Researcher: The binder covers a largely helical surface of an HTH MarR-type domain-containing protein from Eubacteriales, where nonpolar side chains lie among charged ones.

The target sequence is: MELKPCHRRPLRPDEIGPRVMELSKYLRKNFNAAVAEQGLFSGQQDILLLLIRQPGMTLGQLSRALGVASATASVSVKRMEKAGFIEKRVDEKDARIVRLYPTPVAEDAPKKIHQKMNAMEQVLTAGMSQEQVLTLAGLLERALQNVGKENP

The starting 74-residue minibinder is: SKKEIKKNINELMKEYREKIKKSEKSEKAREEAWMIPMMIMNLQDKVDSSSDDDSSDEEFEAKLKLLQEFVRAL

This is the structural model for those sequences.
């Protein structure tokens, strides 16, 4: 759900937080769009990565790893199979067992998503020198370290 | 609880950042690593927007565990 614009006081030139929030929303929106362009729905990234790393899972194994009911996992698997991400194979030793494998399309999807996100990085840094980019990244890293130092 | 889940999500993002600083990852692992922080943030959003009851905690904990396994395998 897209958040509505809120009425805010004018930003001070040195206020970092609101600017970071707007950039975060932009990057998240573009990541979700990149995933959707591959034909994946929300939450199917988990299934994608899990099957790439552990090919040959049964639906039961998959649903347990995801922490969802078998029926929920089955709907997602069926959609991903129709979209060309999952191949079902019958187990060699027990024909009642169906195992799930990623297709070459599925194995390539992380690369395509990564390429889209790298393109967004070019948009973010347009008009900046390499020195400016490194300075900005370093200052952002410093800020991340500051907020990560919560009292023990 | 939601408070404990939120704390563990924050620690997972810190763990991810430590892992990604290592330069020995294959191209395939780097491609997958772009998705992981976005998946962590999406979980965070779902936890933050959920009701205060515990009805969703088991689902959130299962997704957290899965993401922890992804990060630790980097």

Modeller: Every structure here, and every gain, loss or tie, is a computational estimate rather than a measurement.

Researcher: What happens to the binder with D45E+F70P?

Modeller: It is predicted to diminish binding sharply, and no reliable complex emerges. In the parent sequence, our best design so far, D45 forms a salt bridge with target R28, while F70 rests on target L49, L50 and R53. Proline removes that ring and may distort helix 3, though the longer glutamate could also matter.

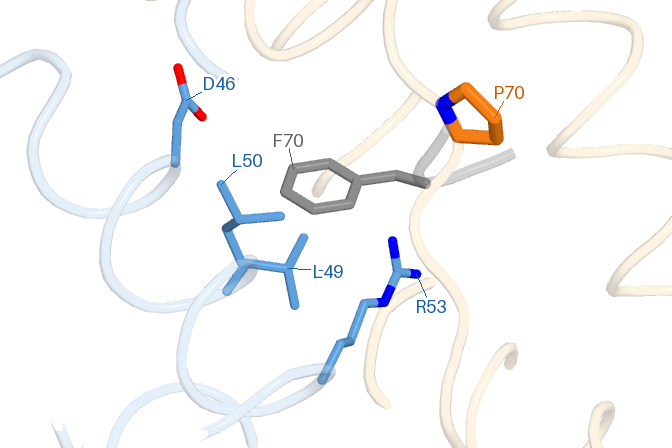
F70P near target D46, L49, L50 and R53, with the old side chain gray, the new one orange and target residues blue. The close-ups each come from a single predicted structure, whose polar contacts are dashed; the text follows the consensus of the predictions, so the two can differ.

Researcher: How about K21A+S26K+R30S+K63R?

Modeller: That underperforms in silico. A21 loses the salt bridge to target E141, and loop position 26 stays off the interface. S30 gains hydrogen bonds to target H114, while R63 keeps its pairing with target D46 and reaches target L66. These added contacts bring no net benefit.

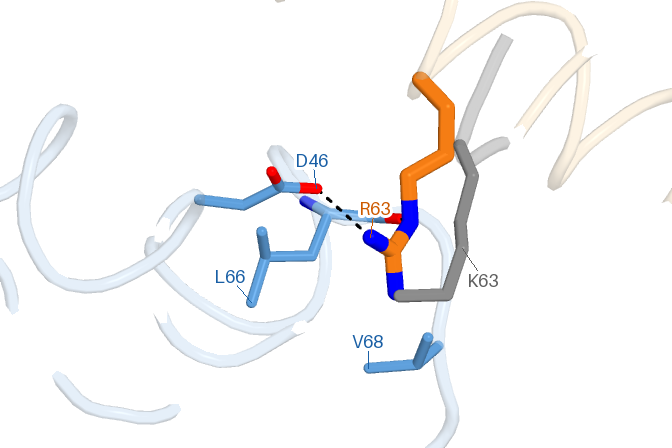
K63R beside target D46, L66 and V68.

Researcher: And K28Q+R30K+I36Q+F70L?

Modeller: Predicted binding falls steeply. Lacking the broad ring, L70 still meets target L49 and R53 but misses L50, and binder M35 loses target Q45. The other edited positions hardly engage the target, so thinner nonpolar packing is a plausible cause.

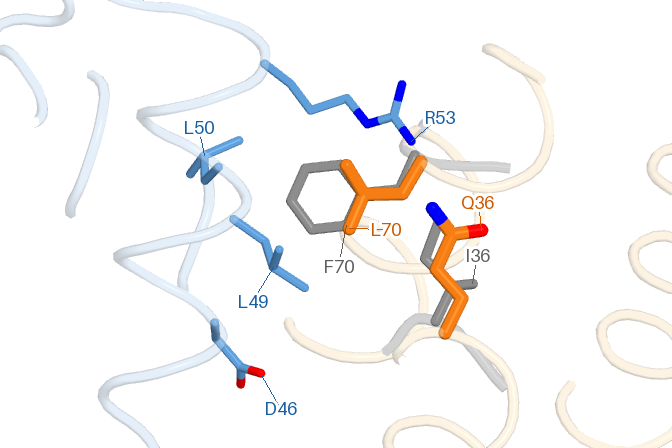
F70L and I36Q with target D46, L49, L50 and R53.

Researcher: What does the round with K21M+W34Q show?

Modeller: It ties with the parent sequence in silico. M21 gives up the salt bridge to target E141, and position 34, in helix 2, trades target M117 for H114. Neither original contact appears essential.

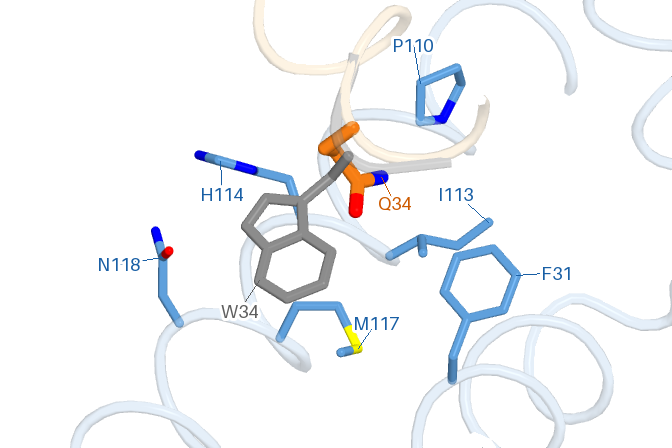
W34Q near target F31, H114 and M117.

Researcher: Next is E32D+M41H.

Modeller: This pair is predicted to diminish binding greatly. The shorter D32 leaves target L49 and forms a salt bridge with R53. H41 settles against target R28, and binder M38 gains target L27. The contacts don't readily explain so large a drop.

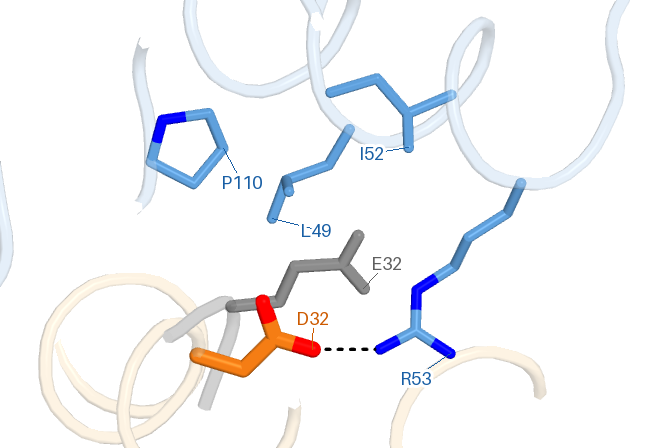
E32D among target L49, I52, R53 and P110.

Researcher: What about M35I+A73G?

Modeller: It outperforms in silico and becomes the parent sequence. I35, in helix 2, meets the same target residues as methionine: F31, Q45, L49, P110 and I113. A stiffer, branched side chain may suit this mostly nonpolar pocket. Still, position 73 only grazes target R53 either way, and binder M39 loses target L49, so the cause is uncertain.

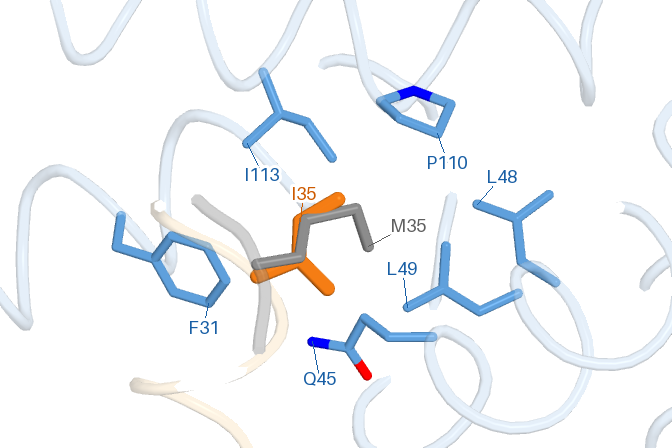
M35I surrounded by target F31, Q45, L49, P110 and I113.

Researcher: How does E31D+M41L+E59R+F70W fare?

Modeller: The set is predicted to boost binding, so all four edits join the parent sequence. W70 keeps target L49, L50 and R53 and hydrogen-bonds to Q54, which its ring NH makes possible. R59 newly lies against the target loop at G67 and A69. D31 retains target P110 and K111, while L41 eases away from target R28. Helix 3's wider reach may help, but no edit is isolated.

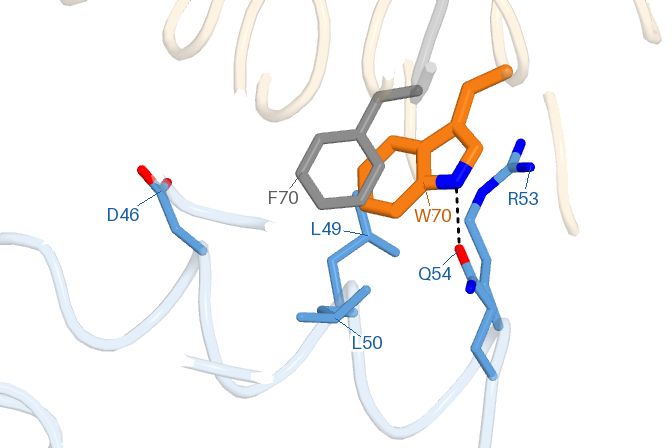
F70W with target L49, L50, R53 and Q54.

Researcher: What follows from K7A+R17L+D31N+I35V?

Modeller: It underperforms badly in silico. In helix 1, A7 loses a faint touch on target P152, and L17 leaves target L144. Both N31 and V35 lose target P110, suggesting that valine underfills the pocket. Binder R59 and W70 also shed contacts, so the damage looks widespread.

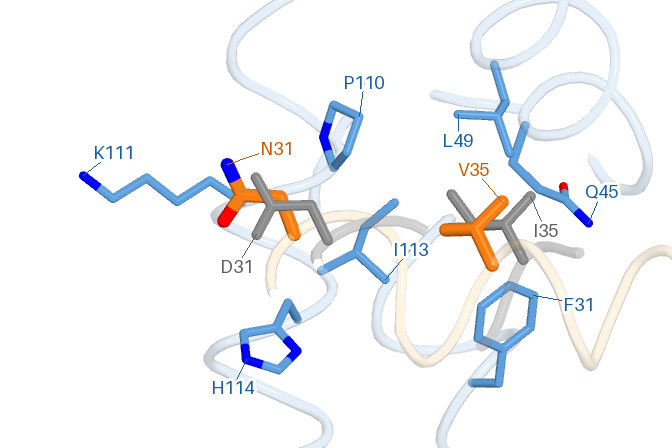
I35V and D31N near target F31, L49, P110 and K111.

Researcher: And M39S+K63R?

Modeller: Predicted binding is essentially unchanged, and the parent sequence stays. S39 replaces packing against target D46 with a hydrogen bond. R63 keeps its salt bridge there and adds a hydrogen bond to the backbone of target L66. Possibly offsetting this, binder W70 loses its bond to target Q54, and binder E18 nears the like-charged target E141.

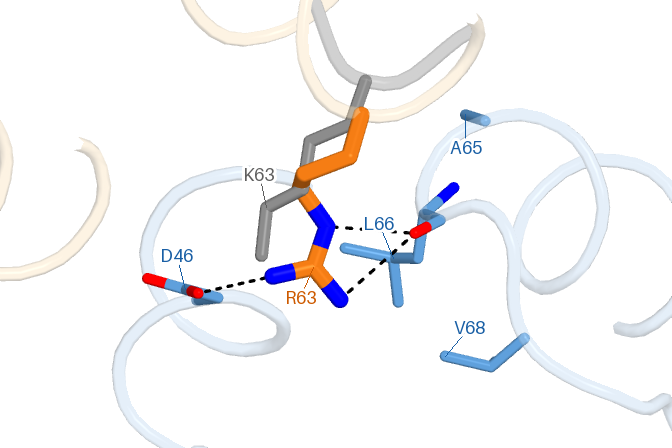
K63R alongside target D46, A65, L66 and V68.

Researcher: What comes of K21I+R30V+K63R+W70F?

Modeller: Those edits are predicted to diminish binding. F70 preserves the packing but swaps the hydrogen bond to target Q54 for a backbone one to R53. I21 leaves target E141, and binder K14 and R59 lose target G148 and A69, respectively. V30 holds target H114, and R63 behaves as before. Small losses may be adding up.

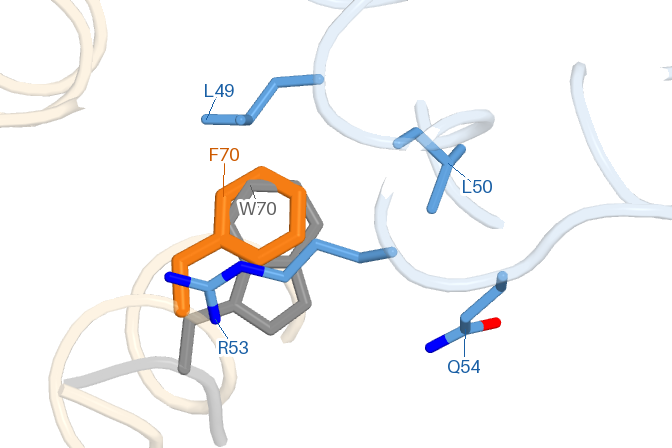
W70F against target L49, L50, R53 and Q54.

Researcher: How does the round with R17E+E32S+A62L+L66Q go?

Modeller: It underperforms severely in silico, with no dependable binding arrangement. In the parent sequence, R17 touches target L144, E32 engages target L49 and R53, and binder L66 lies on target L50 and A65. Polar glutamine may suit that greasy spot poorly, and L62 could crowd target R64 and A65, which alanine just brushes.

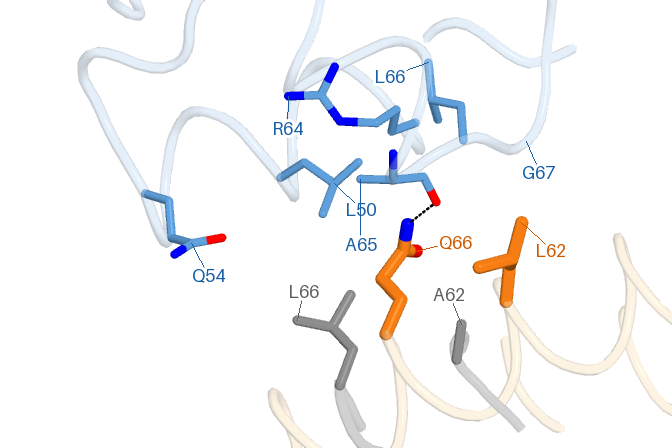
L66Q and A62L near target L50, R64, A65 and L66.

Researcher: What about R17L+D31E+R59M+K63G?

Modeller: Binding is predicted to diminish drastically, and the binder's placement is uncertain. G63 cannot pair with target D46 and may loosen helix 3. The edits also replace residues touching target L144, P110, K111, G67 and A69. Glutamate served at position 31 earlier, making it a less likely culprit.

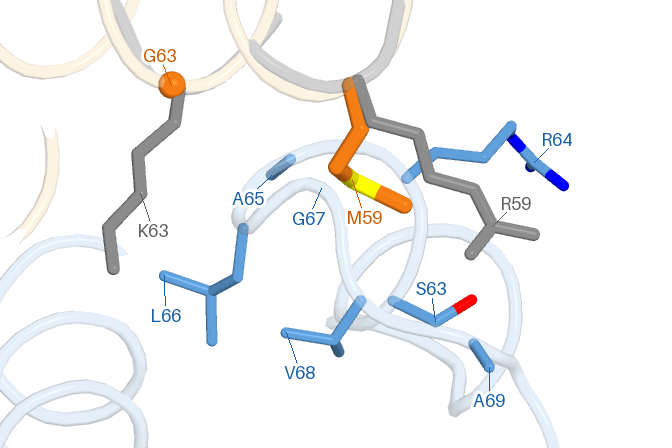
R59M and K63G, laid onto the parent sequence's pose, near target L66, G67, V68 and A69.

Researcher: Then R30P+D31G+K63R+W70F?

Modeller: This falls far below the parent sequence in silico. P30 keeps target H114, but G31 only skims target P110 and K111. F70 again lacks the bond to target Q54, while R63 retains target D46. Those two edits also appeared in a milder loss, so proline and glycine may be unsettling the start of helix 2.

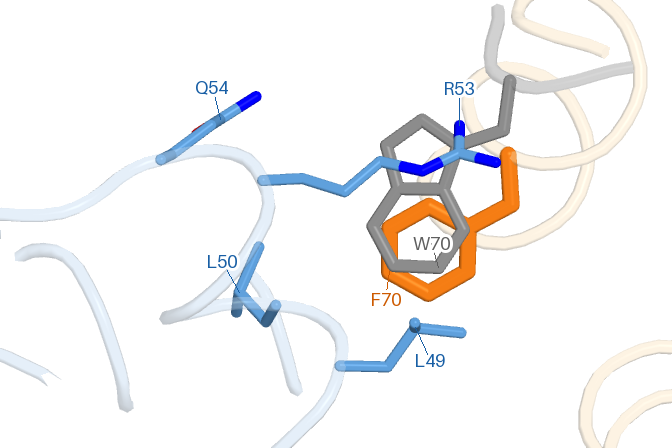
W70F beside target L49, L50, R53 and Q54.

Researcher: What is the prediction for K7L+M39Q+L41A+D45L?

Modeller: A heavy loss of binding, with no trustworthy complex. Leucine cannot reproduce binder D45's salt bridge to target R28, a plausible cause. However, Q39 also replaces a residue resting on target D46, and positions 7 and 41, both light contacts, change too.

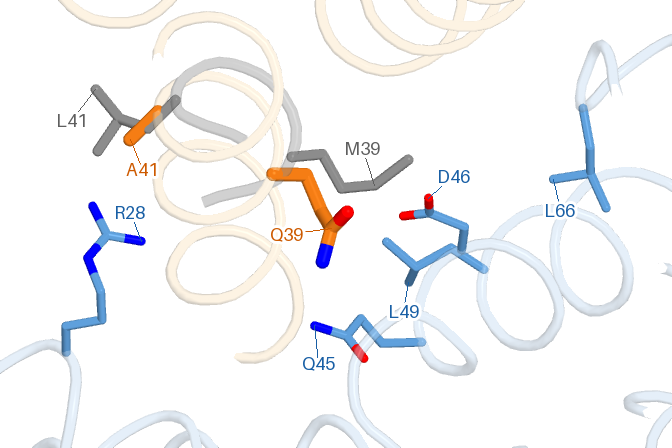
M39Q and L41A near target R28, Q45, D46 and L49.

Researcher: And K7L+E32W+A62E+W70G?

Modeller: The combination underperforms in silico. W32 covers target L48, L49 and P110 but forfeits the salt bridge to R53. E62 reaches target G67, and L7 stays peripheral. G70 abandons target L49, L50 and Q54, and binder I35 loses L49 too. The new packing apparently cannot make up for these losses.

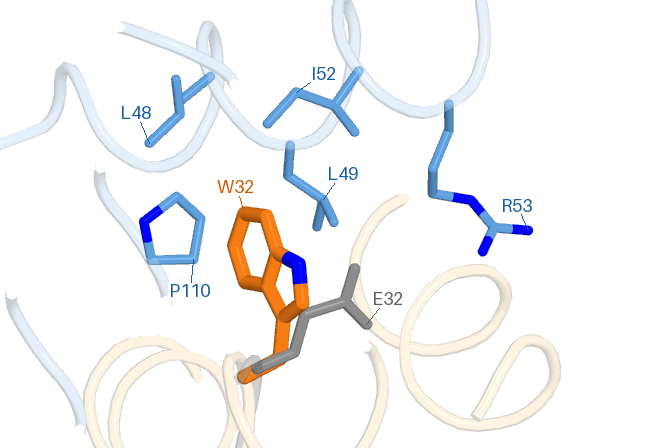
E32W among target L48, L49, R53 and P110.

Researcher: What does K3E+R30L do?

Modeller: It performs about level in silico and is not kept. Position 3 remains off the interface. L30 loses packing on target H114 but keeps the hydrogen bond to it, which uses the binder's backbone and so needs no arginine.

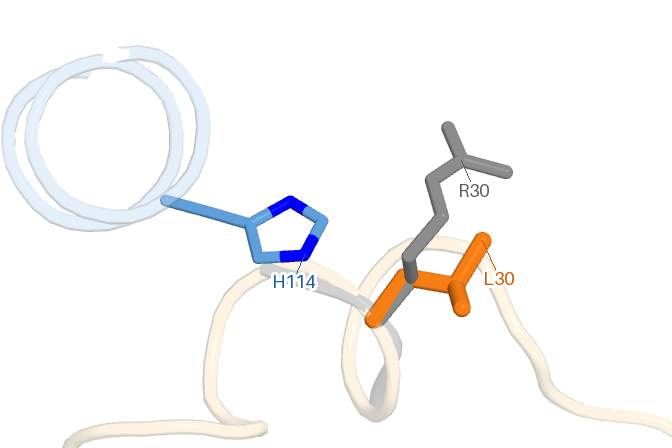
R30L next to target H114.

Researcher: Which design is best overall?

Modeller: The one carrying E31D+M35I+M41L+E59R+F70W+A73G, which outperforms the start in silico and has a confidently modelled interface.

Its sequence is: SKKEIKKNINELMKEYREKIKKSEKSEKARDEAWIIPMMILNLQDKVDSSSDDDSSDERFEAKLKLLQEWVRGL

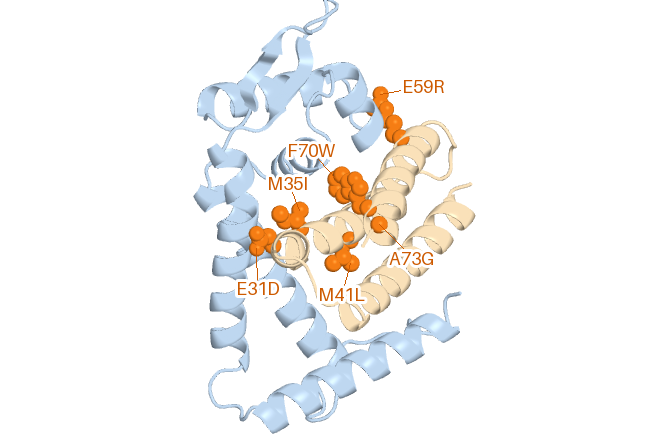
The whole final complex, with the target pale blue, the binder pale orange and side chains differing from the start as orange spheres.

Researcher: So what does this target want from a binder?

Modeller: The predictions favor a nonpolar core with charged partners around it, though grouped edits make each preference an inference. On the binder, that means isoleucine at 35 against target F31, L49 and P110, supported by M38. It also means leucine at 66 on target L50, and an aromatic at 70, preferably tryptophan, spanning target L49, L50, R53 and Q54.

Around that core, they favor binder D45 facing target R28, E32 facing target R53, and lysine or arginine at 63 facing target D46. Binder D31 sits by target P110 and K111, R59 along the target's G67 loop, and R17 on target L144. Binder positions 21, 30, 34 and 39 tolerate some substitutions.

The predictions disfavor shrinking the side chains at 35 and 70, removing those charge pairs, and putting proline or glycine at helical positions that carry the interface.